Student: The target is dihydrofolate reductase: MSINIIVCHDLNGAIGYKNKLLSHQSADLKRFKHLTQGHFVLMGSTTYRSIGKLLPNRHNIILSRNKKFHVPGAFIRHSIEDVIKEYKLNNNEQELFIIGGEEVYKEAIKYANRLYVTIIDHEFDKVDAYFPNINMNEWKVTDIEKHLSDENNDYDYSFVTYERN

The starting minibinder is: ESIFRRIFSRSSVRKIAERLQEFLEKHGFERLARWFARAFDNADNEDNYENALLYALAKFSARIITAFLDDLDDEDD

A model of the two together, with the target as the first chain:
């Protein structure tokens, strides 16, 4: 049982601009799929609209304040607290992955016990969304991979795993 | 692949930290070298020494850390 955040951010913690990702990083997309496959994914309605579809082979939960919001094949919930409470009450062999956006990350980080972070080695100029600060007194680095850019990844990048102390 | 096995199977945390400090100074990364020296000197137990090293390895650019790791491998010859 694990409540995870998975996020890709730049050197300043930026995660997006006008509801779009900041760069093309094929290795990050492959990692995202491998980590989340078969698990619950939790996203805000704005993130759902940006993706444009439900993520296949995952149990999709969408947060919306609109009580009439419905997406066939998804679980709709209205507060992160309710999602976390339901997840913890069930004996789930599946994990929970929080996948964005900005407001969901800000609300969810206090409940998470693991962070899967991709750091892009670039400072993007046009950004309007950020991941919250990762407090090193609360989080320990437990794994690191370093990768250089290539034909499928625009920038150098790192995969960093944090676990809550 | 995780860098932990490349680094910690060969040397202690303190030796790796010393090598990173020397590497940063040799290659002109003076701001990073000073930051790292302060973080390591301010550690008051073995867990805090390890945390300072892990933070540097995680947060410093992939190009710097990859070059550092290559330098470590070359020195074994």
């Amino acid at each position: 049982m694990s409540i995870n955040i998975i996020v890709c951010h730049d050197l300043n913690g930026a995660i997006g601009y006008k509801n779009k990702l900041l760069s093309h990083q094929s290795a990050d997309l492959k990692r995202f799929k491998h980590l989340t496959q078969g698990h619950f994914v939790l996203m805000g309605s704005t993130t759902y609209r940006s993706i444009g579809k439900l993520l296949p082979n995952r149990h999709n939960i969408i947060l919306s304040r609109n009580k009439k919001f419905h997406v066939p094949g998804a679980f709709i919930r209205h507060s992160i607290e309710d999602v976390i409470k339901e997840y913890k009450l069930n004996n789930n062999e599946q994990e929970l992955f929080i996948i964005g956006g900005e407001e969901v990350y800000k609300e969810a980080i206090k409940y998470a016990n693991r962070l899967y972070v991709t750091i892009i080695d670039h400072e993007f100029d046009k950004v309007d969304a950020y991941f919250p600060n990762i407090n090193m007194n609360e989080w320990k680095v437990t794994d690191i991979e370093k990768h250089l850019s290539d034909e499928n990844n625009d920038y150098d990048y790192s995969f960093v795993t944090y676990e809550r102390n | 692949e995780s860098i932990f096995r490349r680094i910690f199977s060969r040397s202690s945390v303190r030796k790796i930290a010393e090598r990173l400090q020397e590497f940063l100074e040799k290659h002109g990364f003076e701001r990073l070298a000073r930051w790292f020296a302060r973080a390591f000197d301010n550690a008051d137990n073995e867990d805090n020494y390890e945390n300072a090293l892990l933070y540097a390895l995680a947060k410093f650019s992939a190009r710097i850390i990859t070059a550092f790791l290559d330098d470590l491998d070359d020195e074994d010859d």

Tutor: All structures and effects on binding discussed here are computed by a model, not measured.

Student: What happens with Phe4→Leu in the binder's first helix and Ala62→Gln in its fifth?

Tutor: The model finds this mutant far less likely to bind, so the starting design remains our template. There, Phe4 lies against target Thr142, Asp143 and Ile144, while Ala62 touches target Lys146 and hydrogen-bonds through its backbone to Asp121. Glutamine may crowd that spot, but the mutant has no reliable placement to confirm it.

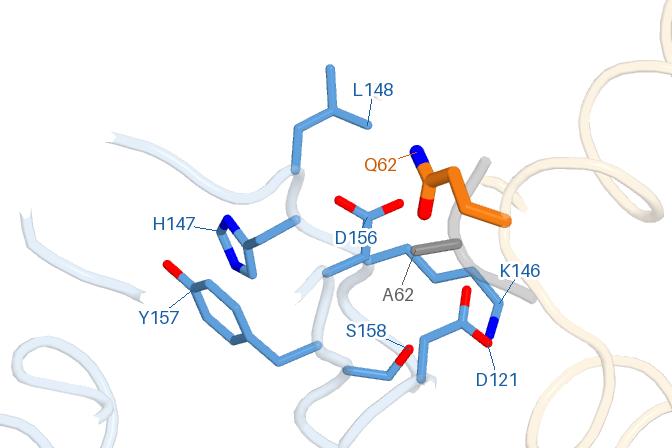
Ala62→Gln is shown near target Asp121, Lys146 and Tyr157, with the old side chain gray, the new one orange and target residues blue. Each close-up shows one of several predicted models, with close polar atoms joined by dashes; the text goes by what most predictions agree on, which may be fewer bonds.

Student: How about Tyr55→Gln and Lys59→Arg, both in helix 4?

Tutor: Predicted binding becomes much less likely. In the template, Tyr55 rests on target Met136, and Lys59 grazes target Ile119, Lys146 and Tyr162. Arginine keeps the charge, but its broader tip may fit poorly. With the mutant's position uncertain, neither edit can be singled out.

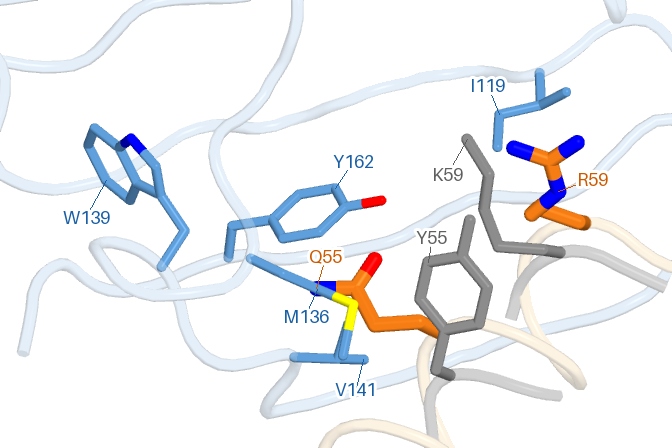
Tyr55→Gln and Lys59→Arg appear with target Ile119, Met136 and Tyr162.

Student: And Asn51→Tyr with Ala58→Asp, in the same helix?

Tutor: That pair is far less likely to bind, by the model, which cannot place it with confidence. Binder Asn51 only brushes target Lys140, but Ala58 nestles against target Val141, Ile144 and Val160, its backbone hydrogen-bonded to Lys146. Burying aspartate's charge among those hydrophobic side chains would probably be costly.

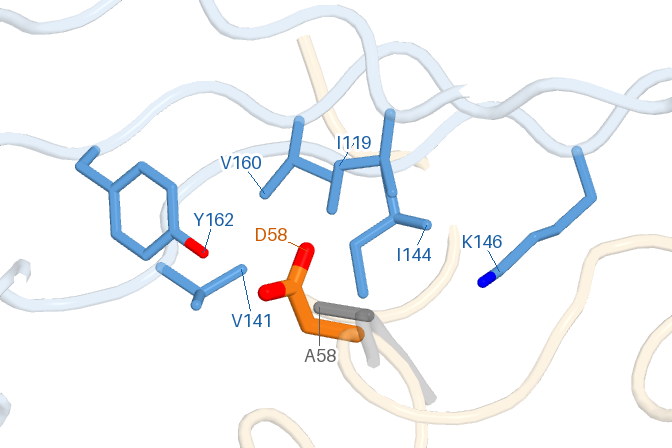
Ala58→Asp is laid onto the template's pose, beside target Val141, Ile144 and Val160.

Student: What about Leu54→Ile in helix 4 and Phe60→Glu in the following loop?

Tutor: The modelled chance of binding drops sharply. Isoleucine still touches target Val141, and glutamate keeps the backbone hydrogen bond to target Lys146, so the contacts don't explain it. Possibly the branched isoleucine suits the helix less, or the loop needs phenylalanine to hold its shape.

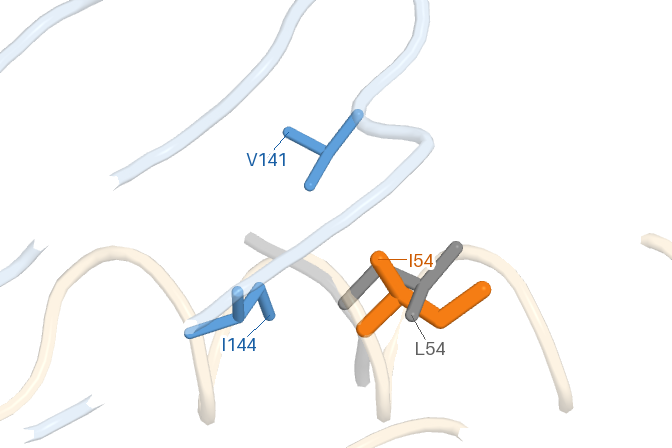
Leu54→Ile is shown with target Val141 and Ile144.

Student: Suppose we make Glu1→Met, at the binder's tip, and Phe60→Leu.

Tutor: Binding is predicted to be far less likely. The template's Glu1 just skims target Ile144, Glu145 and His147, and its Phe60 bonds to target Lys146 through the backbone. Neither contact offers a clear reason, and no dependable complex emerges for the mutant.

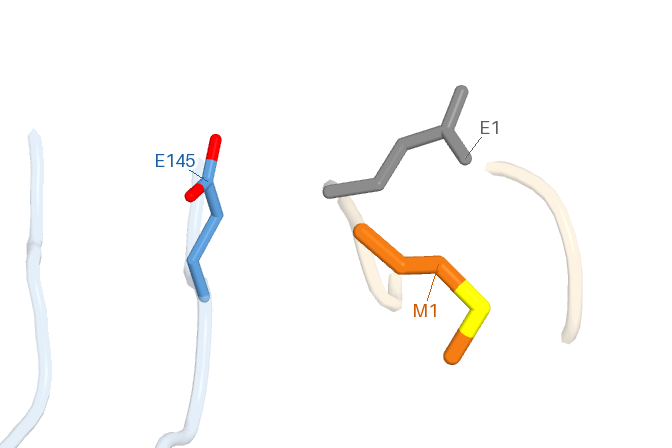
Glu1→Met is shown beside target Glu145.

Student: What do Phe60→Tyr and, in helix 5, Ile65→Arg do?

Tutor: They make binding much less likely in the model and leave the pose unresolved. Both original residues meet target Lys146, Phe60 by its backbone and Ile65 by packing. Arginine would put a positive charge beside that lysine, a plausible penalty, though tyrosine's added hydroxyl could also matter.

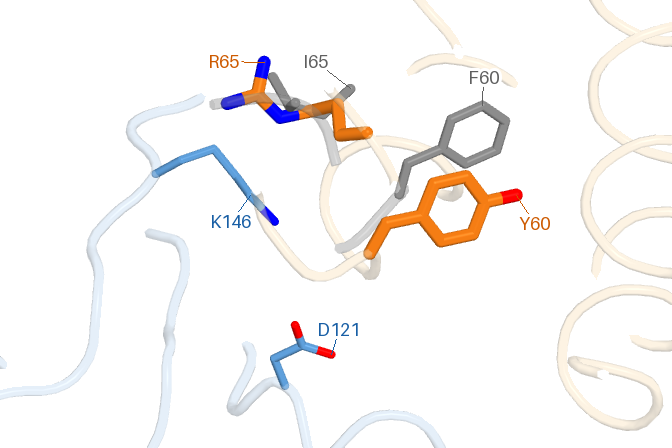
Ile65→Arg and Phe60→Tyr appear with target Asp121 and Lys146.

Student: And Ala58→Gln with the loop edit Ser61→Ala?

Tutor: This mutant also comes out far less likely to bind, with no trustworthy predicted contacts. Binder Ser61 has only a light touch on target Asp121 and Lys146. The stronger suspect is glutamine, which is long and polar where alanine fits against the target's hydrophobic patch.

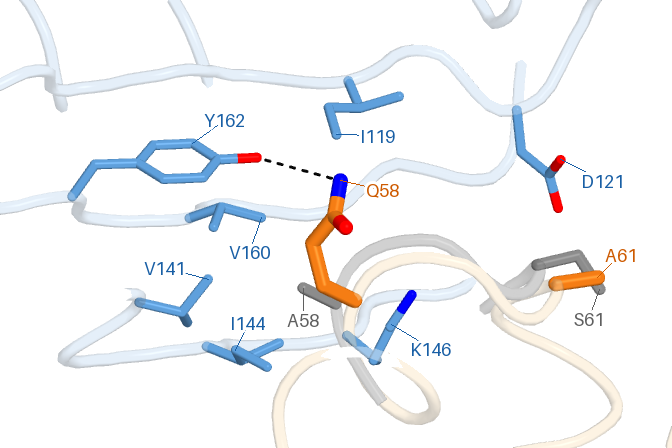
Ala58→Gln and Ser61→Ala are shown with target Asp121, Val141, Ile144, Lys146 and Val160.

Student: How does Glu1→Ile fare with Arg63→Lys, in helix 5?

Tutor: By the model, it is much less likely to bind. Binder Glu1 is peripheral, whereas Arg63 leans on target Leu148 and forms a salt bridge with Asp156. Lysine may lack the reach and hydrogen-bonding geometry to do the same, although the mutant's pose is too uncertain to tell.

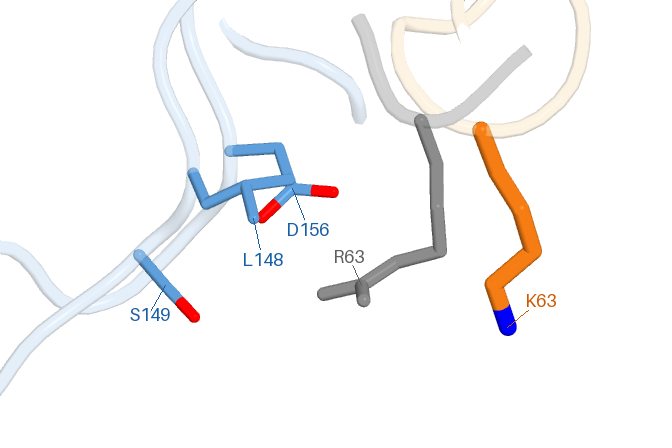
Arg63→Lys is shown near target Leu148, Ser149 and Asp156.

Student: What about the neighbors Ser61→Val and Ala62→Ser?

Tutor: The predicted likelihood of binding falls steeply. Yet Val61 now packs against target Leu11 and Asp121. Ser62 keeps alanine's contacts and adds hydrogen bonds to target Asp121 and the backbone of Tyr157, while binder Arg63 gains packing against target Asp156. These gains don't explain the result, and they show that added contacts need not improve a design.

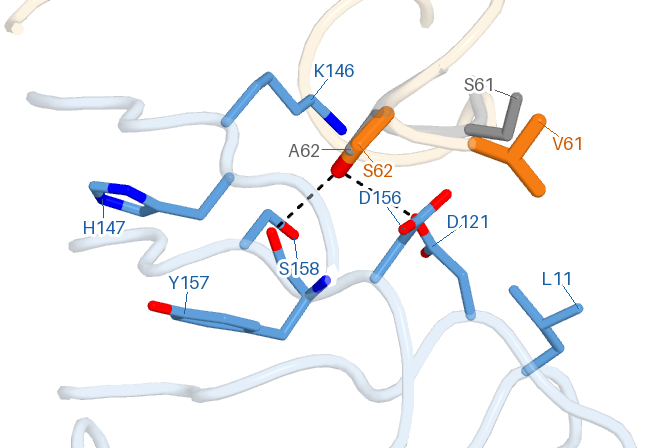
Ala62→Ser and Ser61→Val appear with target Leu11, Asp121, Lys146 and Tyr157.

Student: And Glu1→Leu with Phe4→Ile?

Tutor: The model rates it about as likely to bind as the template, which we keep. Leu1 stays at the margin, and Ile4 covers target Thr142, Asp143 and Ile144 as phenylalanine does. This suggests that binder position 4 needs no aromatic ring.

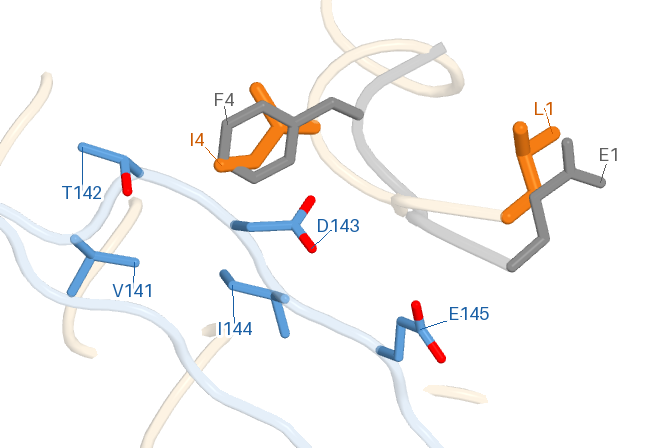
Phe4→Ile and Glu1→Leu are shown along target Val141 through Glu145.

Student: What comes of Phe4→Val with Leu32→Asn, in helix 3?

Tutor: This mutant is more likely to bind, by the model, and becomes the template. Val4 lies against target Asp143 and Ile144 but gives up Thr142. Binder residue 32 has no lasting target contact before or after. A compact hydrophobic side chain seems sufficient beside this strand, though either edit could supply the gain.

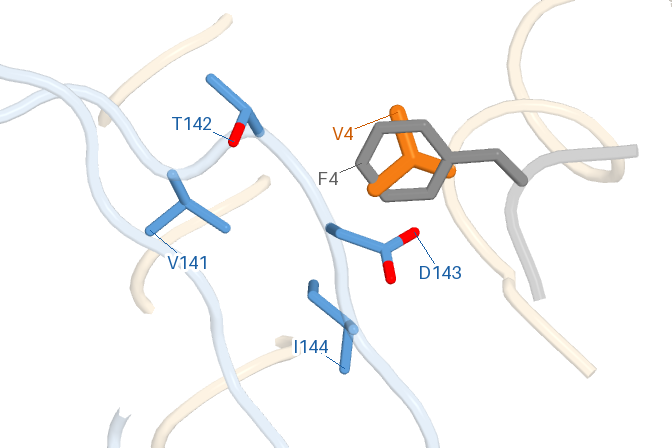
Phe4→Val is shown with target Thr142, Asp143 and Ile144.

Student: On that template, what about Ser2→Lys, in the opening loop, and Ala58→Phe?

Tutor: Binding becomes far less likely in the prediction, and no convincing pose remains. Lysine removes the serine hydroxyl suited to hydrogen-bonding with target Asp143. Phenylalanine is hydrophobic, like target Val141, Ile144 and Val160, but probably too bulky. Limited room would fit all three replacements of Ala58, though each has a companion edit.

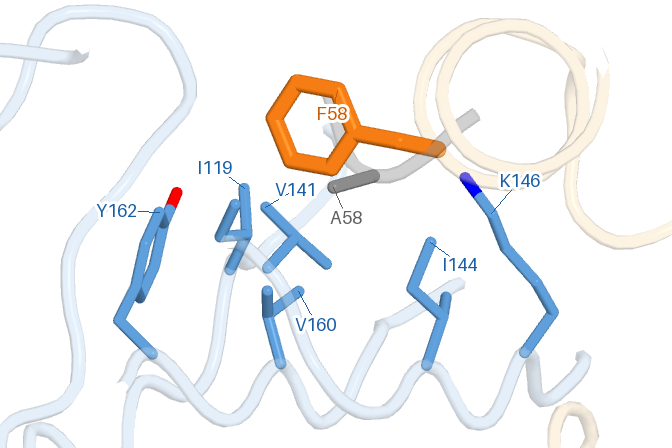
Ala58→Phe is shown among target Val141, Ile144, Val160 and Tyr162.

Student: How about Asn48→Glu and Tyr55→Gln, both in helix 4?

Tutor: Together they make predicted binding more likely, and both enter the template. Binder residue 48 makes no steady target contact in either form, and Gln55 rests on target Met136 as tyrosine does, so the contacts leave the gain unexplained. Since glutamine is tolerated here, its earlier poor showing may reflect Lys59→Arg or the different template.

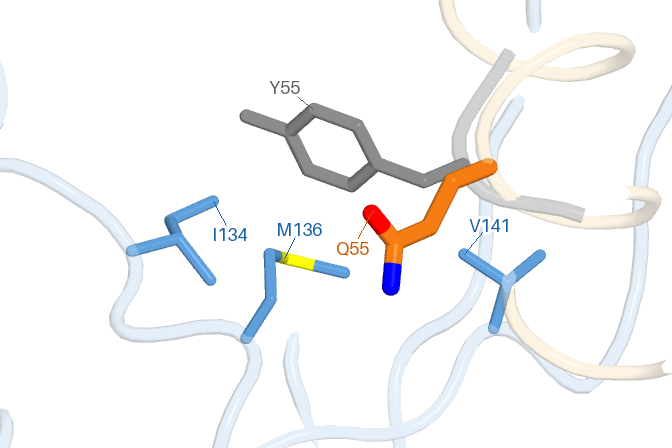
Tyr55→Gln appears with target Ile134, Met136 and Val141.

Student: What if Arg31→Lys, in helix 3, accompanies Phe60→Leu?

Tutor: The model makes that less likely to bind. Neither residue at binder position 31 steadily engages the target, and Leu60 retains the backbone bond to target Lys146. However, a salt bridge that the current template makes from Glu50 to target Lys140 disappears, perhaps through a shift in how the binder sits.

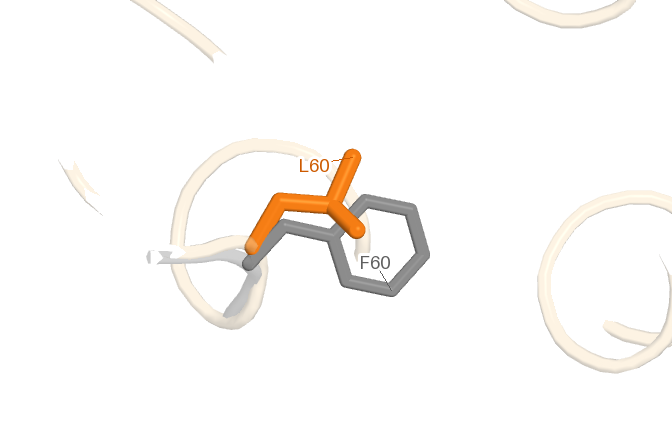
Phe60→Leu is shown with no target residue close enough to draw.

Student: And Glu50→Ser, in helix 4, with Ser61→Val?

Tutor: The computed chance of binding is much lower, and the binder's placement becomes unclear. Serine cannot replace glutamate's salt bridge to target Lys140. Still, Val61, which replaces a serine in slight contact with target Asp121 and Lys146, also appears in an earlier poor mutant, so the lost charge may be only part of the cause.

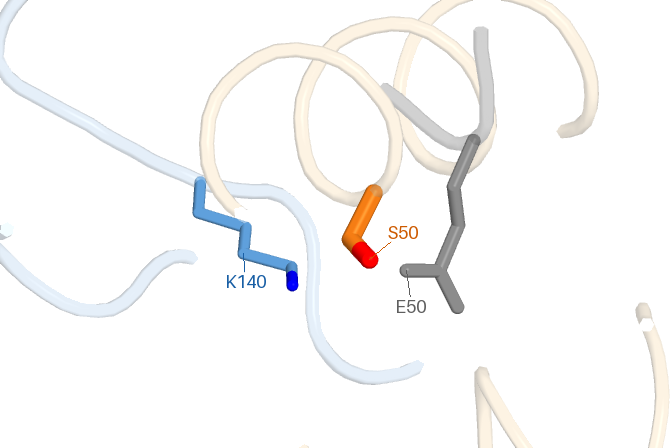
Glu50→Ser is laid onto the template's pose, near target Lys140.

Student: What do Gln55→Leu and Leu57→Met do in helix 4?

Tutor: They leave the design less likely to bind, according to the model. Leu55 still meets target Met136, and Met57 preserves a backbone hydrogen bond to target Lys146. Binder Ile3 gains contact with that lysine, but Glu50 loses its bridge to target Lys140, which may outweigh the extra packing.

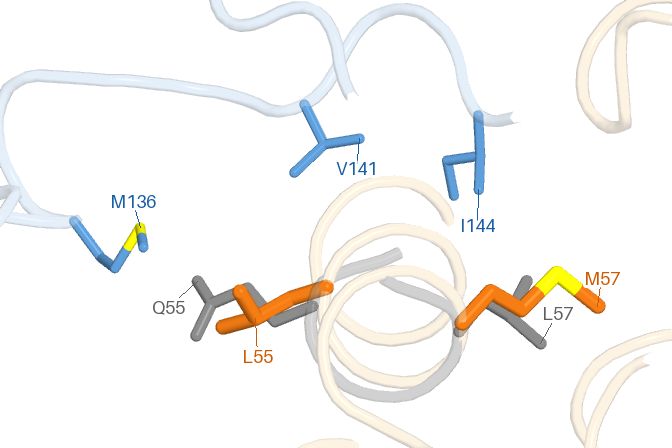
Leu57→Met and Gln55→Leu appear with target Met136, Val141 and Ile144.

Student: What about Glu1→Asn and Val4→Asn?

Tutor: Predicted binding is less likely. Asn1 settles more closely against target Glu145 and His147, and Asn4 trades valine's packing for hydrogen bonds to the backbone of target Thr142 and Ile144. Again binder Ile3 reaches target Lys146 while the bridge to Lys140 is lost. The new bonds may not repay the cost of stripping water from asparagine.

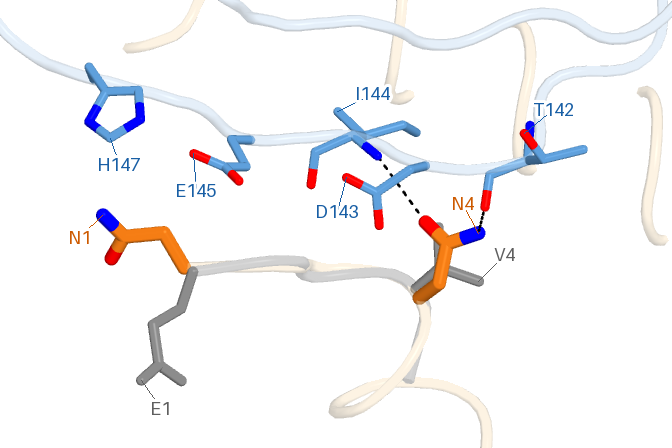
Val4→Asn and Glu1→Asn are shown with target Thr142, Ile144, Glu145 and His147.

Student: Which design is best overall?

Tutor: It is the template carrying Phe4→Val, Leu32→Asn, Asn48→Glu and Tyr55→Gln. The model finds it far more likely to bind than the start and is confident of its interface. Its sequence is: ESIVRRIFSRSSVRKIAERLQEFLEKHGFERNARWFARAFDNADNEDEYENALLQALAKFSARIITAFLDDLDDEDD

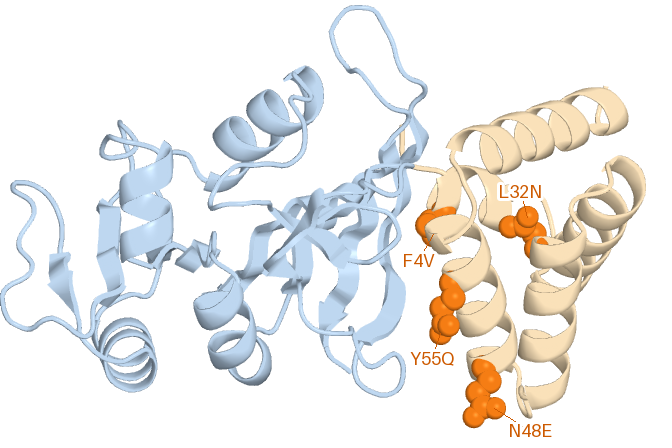
The final complex shows the target in pale blue and the binder in pale orange, with side chains that differ from the start as orange spheres.

Student: So what does this target want from a binder?

Tutor: The predictions favor compact hydrophobic packing on the target's strands. Binder Ile3 pairs backbone to backbone with target Ile144, Val4 packs alongside, Leu54 covers target Val141, and little Ala58 fits against target Val141, Ile144 and Val160. Target Lys146 is held by the backbones of binder Leu57, Ala58 and Phe60 and flanked by Ala62 and Ile65.

Around that center, they favor polar partners: binder Ser2 for target Asp143, Glu50 for target Lys140 and Arg63 for target Asp156. Glutamine at binder position 55 suffices against target Met136.

They argue against bulk or charge at binder position 58, enlarging Ala62, a polar residue at 4, a positive charge at 65, and replacing Phe60 or Ser61 in the loop. Because the edits come in pairs, each preference is an inference, but overall the predictions favor preserving this close fit and its salt bridges over collecting extra contacts.